A nanobody against a bacterial HAD family hydrolase

The nanobody covers a patch of this bacterial HAD family hydrolase where a helix bearing exposed tryptophan and phenylalanine side chains lies beside a short strand, with charged residues around the rim. All structures and binding changes described here are computed predictions, not observations.

Target: MNIFFDVDQTLVHIDQHTNALRPGAREAMQRLKAAGHRVYVWSAAGLAHVERVVHLHGLSEWVDGMFDKDPRVEPRPDFIIDDDWFLVEKYGGHCVRQYRSVDPEDRELEAALQRLAELGHL

Starting binder, numbered sequentially rather than by an antibody scheme: EVQLVESGGGLVQPGGSLTLSCAASGSISSFEYMAWYRQAPGKKRELVAGISNSGKTGYMDSVKGRFTISRDNAKNSVYLQMNSLRAEDTAVYYCAALRHVPYLNVHYWGQGTLVTVSS

At the start, binder Y33, A35, Y37, L47, L98 and L104 surround target W85, while binder K56 and D61 form salt bridges with target D84 and K90, respectively. Each mutant is made from, and compared with, the current lead, initially this binder.

The first edit, H100F, replaces a CDR3 histidine that hydrogen-bonds to the backbone of target C95 and, through its own backbone, to target R97. Predicted binding rises, and the mutant becomes the current lead. The phenylalanine lies across target C95, V96 and R97, suggesting that nonpolar coverage here outweighs the lost hydrogen bonds.

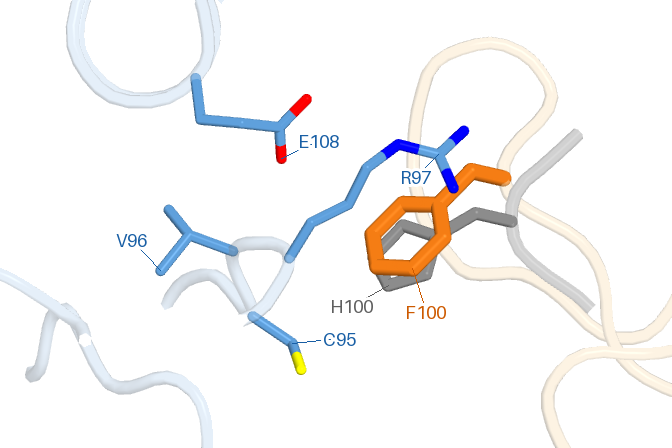
H100F beside target C95, V96, R97 and E108, with the old side chain gray, the new one orange and target residues blue. Throughout, dashed lines are the polar contacts of just the one model drawn; the discussion ignores those that don't recur across predictions.

F100Y adds a hydroxyl to the ring covering that stretch. Calculations indicate that it strongly disfavors complex formation. No reliable bound arrangement emerges, so a penalty for burying the hydroxyl is only a conjecture.

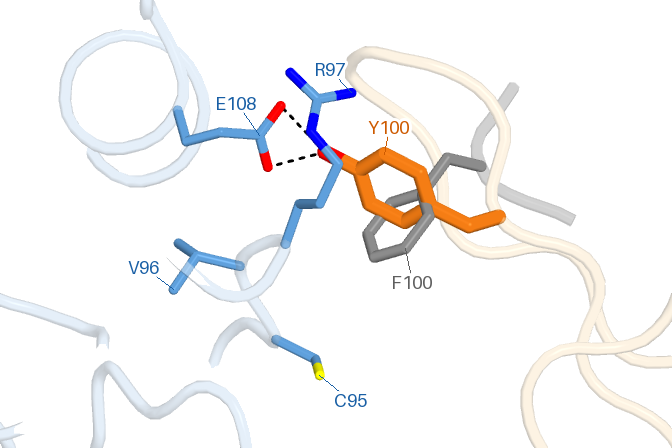
F100Y beside target C95, V96, R97 and E108.

E32D+L98I shortens a CDR1 acid paired with target R97 and reshapes a CDR3 leucine touching target W85. The pair is expected to weaken the complex. The binder cannot be placed with confidence, and neither edit can be singled out.

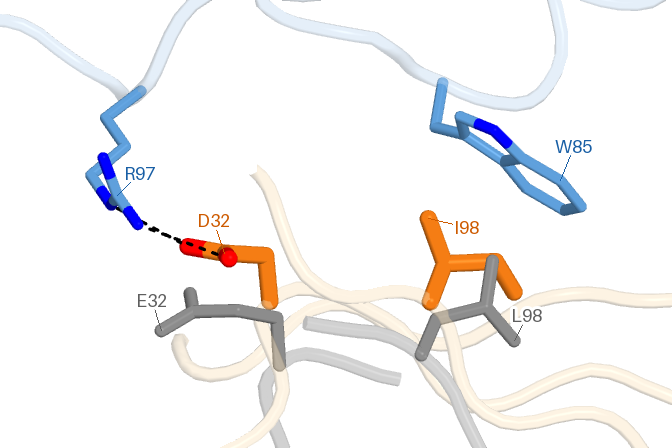
E32D+L98I with target W85 and R97.

G58D+L98F puts an acid at a CDR2 glycine that grazes target F86, and a ring in place of the leucine against target W85. This amounts to a large predicted downgrade. With the bound geometry uncertain, contacts offer no explanation.

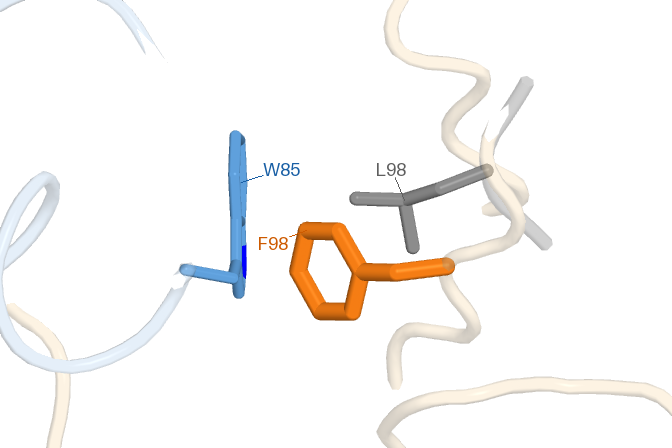
L98F beside target W85.

G58I changes only the glycine at the edge of target F86. Binding is computed to be much weaker than in the current lead. No dependable pose results; a side chain branched near the backbone may fit poorly here.

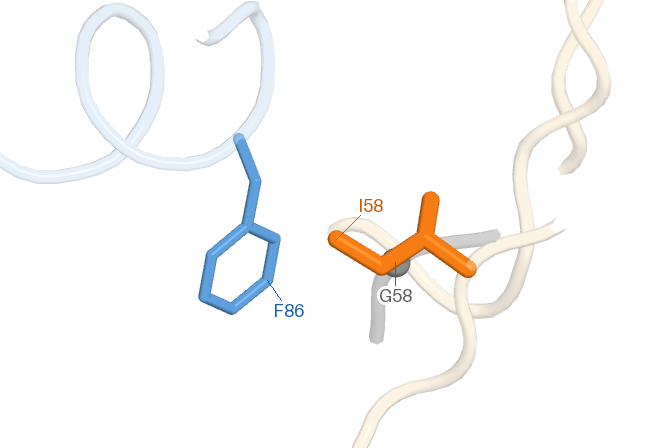
G58I beside target F86.

G58V+L104V alters the same glycine and trims a CDR3 leucine resting on target W85 and C95. The modelled hold is looser. Placement is again uncertain, and either branching at binder position 58 or the shorter reach at 104 could be responsible.

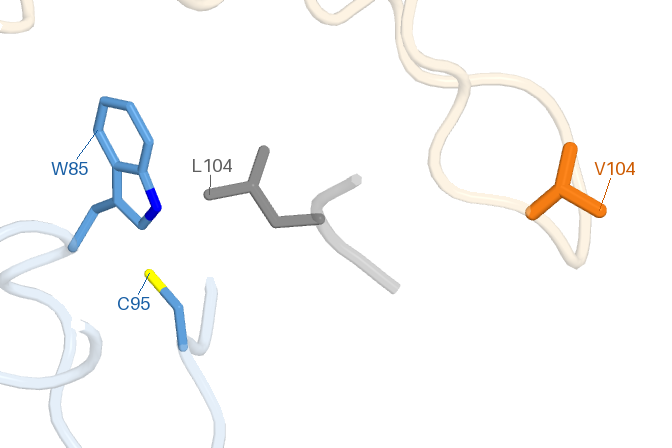
L104V with target W85 and C95, the mutant laid onto the earlier design's pose.

Y33W+H107I enlarges a CDR1 ring on target W85 and replaces a CDR3 histidine that has no steady partner. Predicted binding rises, and both edits pass into the current lead. Binder W33 meets target D84 and W85, and binder I107 also reaches W85. Binder Y37 gains a hydrogen bond to target E89, although the salt bridge from binder D61 disappears. Fuller enclosure of the target tryptophan plausibly explains the joint gain.

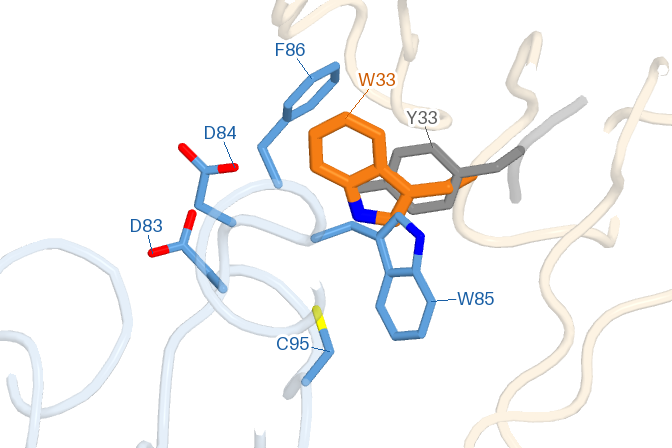
Y33W among target D83, D84, W85, F86 and C95.

L98F+P102G exchanges the leucine on target W85 for a ring, and a CDR3 proline without lasting contacts for glycine. Calculations indicate that this strongly favors complex formation, and the mutant becomes the current lead. Binder F98 spans target W85 and C95, and the G102 backbone hydrogen-bonds to target R97, which parts from binder E32. Binder M60 now meets target F86 and K90. Since L98F also appears in an earlier losing pair, the ring may need suitable surroundings, perhaps a more flexible loop.

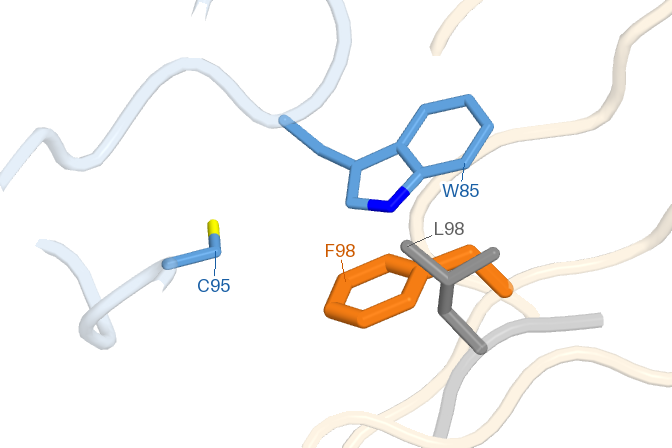
L98F with target W85 and C95.

N105I replaces a CDR3 asparagine that lies against target H94 and C95 and hydrogen-bonds to the latter's backbone. The edit is expected to weaken the complex greatly. Isoleucine touches target W85 instead, and binder F98 loses target C95. The amide probably fastens the loop to the strand as a hydrocarbon cannot.

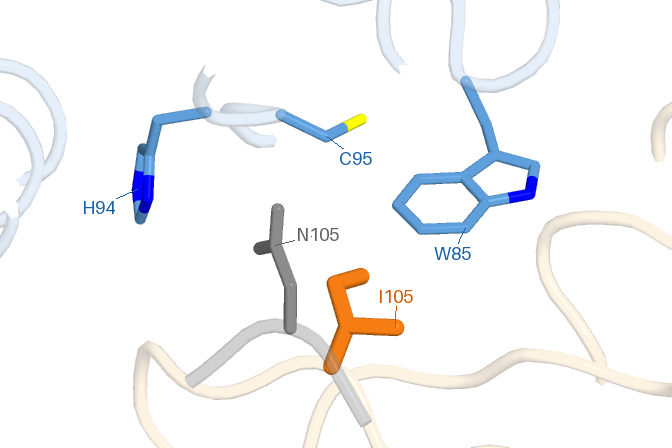
N105I with target W85, H94 and C95.

G58D, now alone, revisits the glycine that skims target F86. It counts as a roughly neutral edit for predicted binding and is not kept. The aspartate rests on target F86 but sits near the like charge of target D84, so contact and repulsion may cancel.

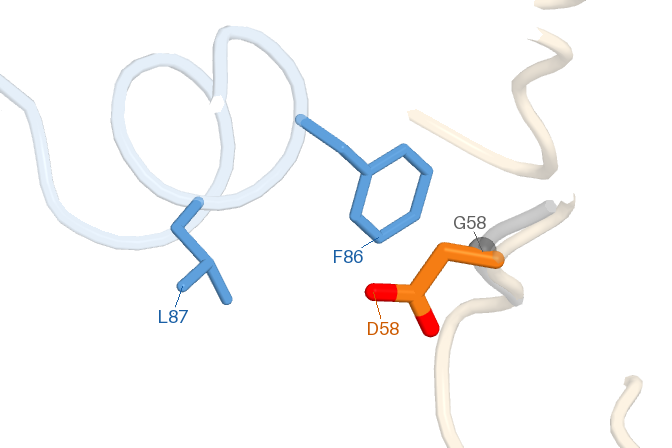
G58D beside target F86 and L87.

G50L+G102W enlarges two glycines, one in CDR2 just brushing target F86, the other bonded through its backbone to target R97. Computed binding is far weaker than in the current lead. The leucine reaches target W85 and F86, and the tryptophan target R107, E110 and A111, but the binder shifts and the backbone bond is lost. The added bulk appears to unseat the existing fit.

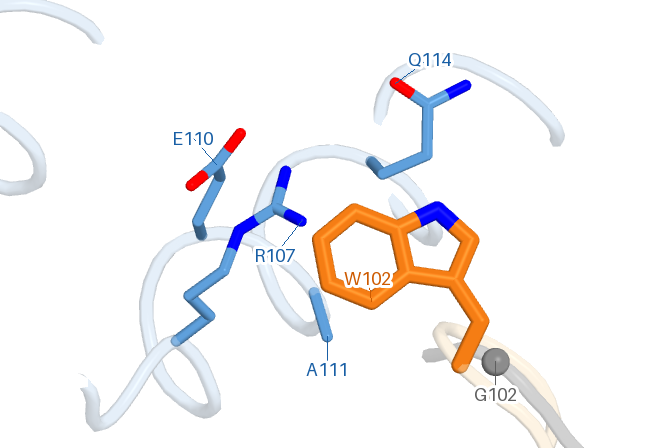
G102W with target R107, E110, A111 and Q114, the old binder laid onto the new pose.

Y103F+N105Y removes the hydroxyl from a CDR3 tyrosine lying on target R107, E108 and A111, and replaces the asparagine bonded to target C95. The modelled hold is much looser. Binder F103 keeps the same neighbours, whereas Y105 touches target W85 and C95 without the hydrogen bond, and binder I107 leaves W85. Losing the asparagine is the likelier cause.

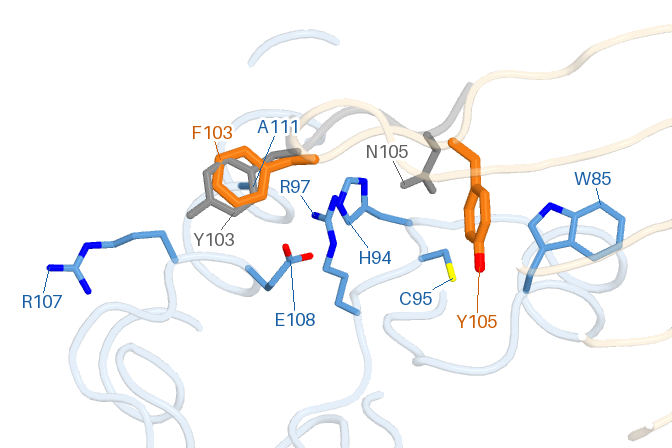
Y103F+N105Y with target W85, H94, C95, R107, E108 and A111.

K56Y+F98L replaces the CDR2 lysine paired with target D84 and the ring spanning target W85 and C95. Predicted binding drops sharply. The tyrosine scarcely reaches D84; the leucine retains both partners, but binder G102 loses its bond to target R97, which returns to binder E32. Both the lost lysine charge and the missing ring may contribute.

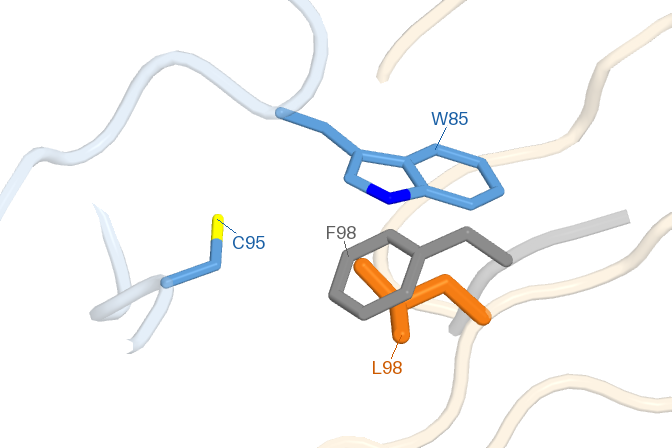
F98L with target W85 and C95.

G102I+Y103V puts branched side chains at the glycine bonded to target R97 and the tyrosine on target R107, E108 and A111. Calculations indicate that this strongly disfavors complex formation. Neither new residue finds a steady partner, and binder N105 and I107 lose contacts too, suggesting a disturbance along CDR3.

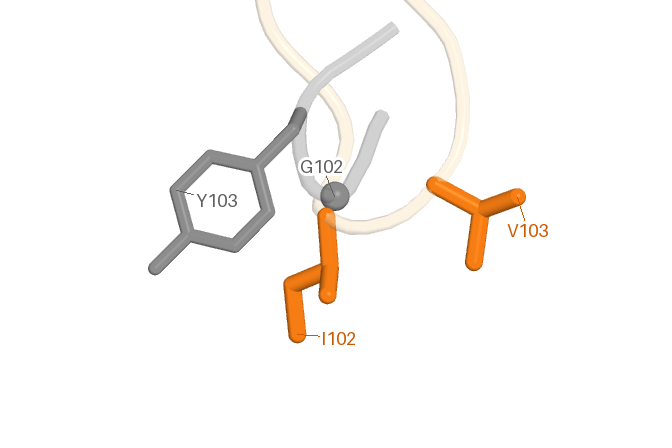
G102I+Y103V, with the old binder laid onto the new pose.

G102D places an acid at that glycine, next to target R97. The edit is expected to weaken the complex. The backbone bond survives, but no salt bridge appears, and binder M60 and N105 lose contacts. Glycine's value may lie in the backbone shapes it allows.

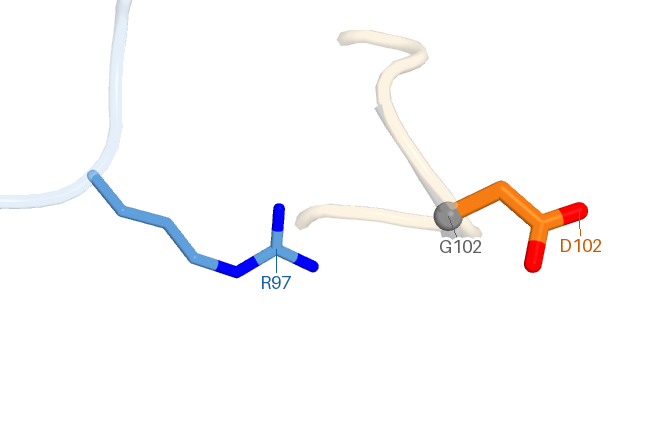
G102D beside target R97.

G50R+Y103N changes a glycine bordering target F86 and the tyrosine covering target R107, E108 and A111. The pair is a large predicted downgrade. Arginine forms a salt bridge with target D84, but asparagine finds no stable contact, the pose moves, and binder W33, A35 and Y37 all leave target W85. A new ion pair apparently cannot repay such losses.

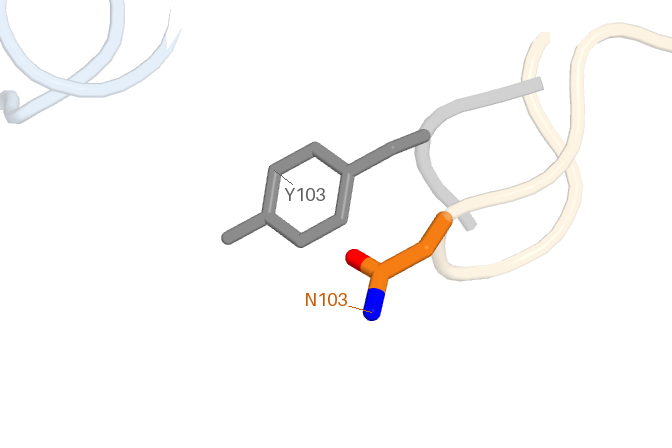
Y103N, with the old binder laid onto the new pose.

F100Q swaps the ring on target C95, V96 and R97 for an amide. Computed binding is weaker than in the current lead. Glutamine recovers the original histidine's hydrogen bonds but covers less of this stretch, again suggesting that nonpolar contact matters more here.

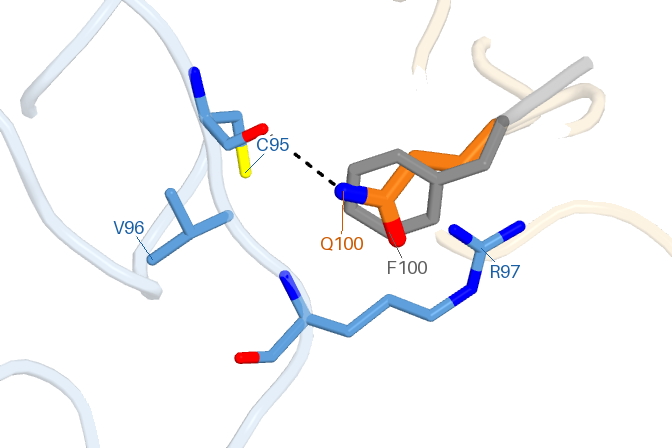
F100Q with target C95, V96 and R97.

G102P+I107H restores the starting residues at the glycine bonded to target R97 and the isoleucine on target W85. The modelled hold is much looser. Proline makes no steady contact, histidine only grazes target W85 and E89, and binder F98 loses target C95. A stiffer loop and poorer cover for the tryptophan may share the blame.

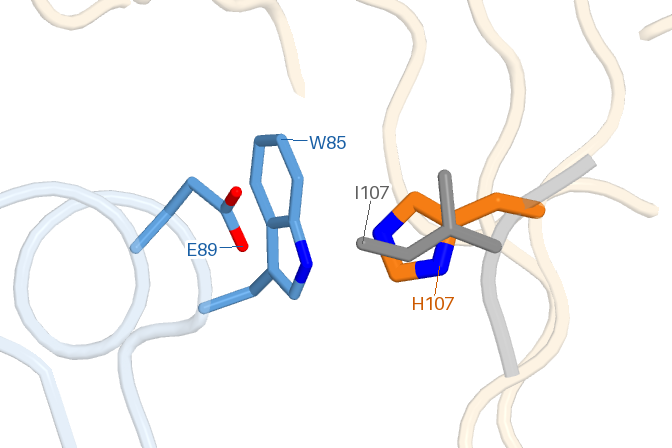
I107H with target W85 and E89.

The best design overall carries Y33W+L98F+H100F+P102G+H107I. It is predicted to bind far better than the starting nanobody, with a confidently modelled interface.

Final binder: EVQLVESGGGLVQPGGSLTLSCAASGSISSFEWMAWYRQAPGKKRELVAGISNSGKTGYMDSVKGRFTISRDNAKNSVYLQMNSLRAEDTAVYYCAAFRFVGYLNVIYWGQGTLVTVSS

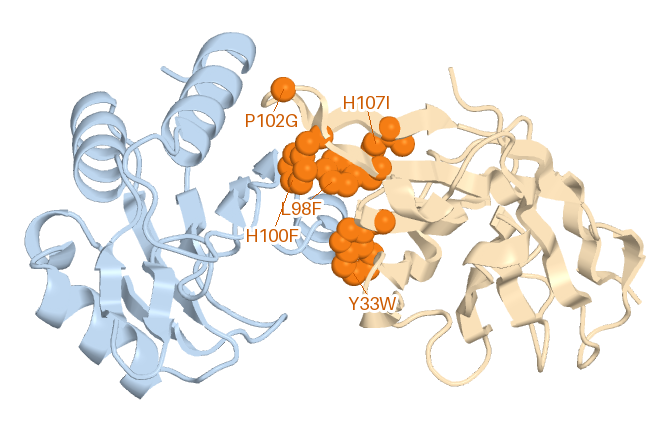
The whole final complex, with the target pale blue, the binder pale orange and side chains that differ from the start as orange spheres.

The predictions favor a binder that encloses target W85 and F86 in aromatic and aliphatic side chains, here W33, A35, Y37, L47, M60, F98 and I107. Along target C95 to R97, they favor phenylalanine at binder position 100, a flexible glycine at 102, and an asparagine at 105 that hydrogen-bonds to the target backbone. At the rim, the favored design keeps a ring at binder 103 against the target helix, binder K56 paired with target D84, and binder Y37 bonded to target E89, though none of these is tested alone.

They argue against polar groups at binder position 100, loss of the amide at 105, side chains at 102 and branched residues at 58. Bulk at binder 50 is also suspect, though tried only in pairs. New contacts seem to be worth little if they loosen the grip on target W85 and the neighbouring strand.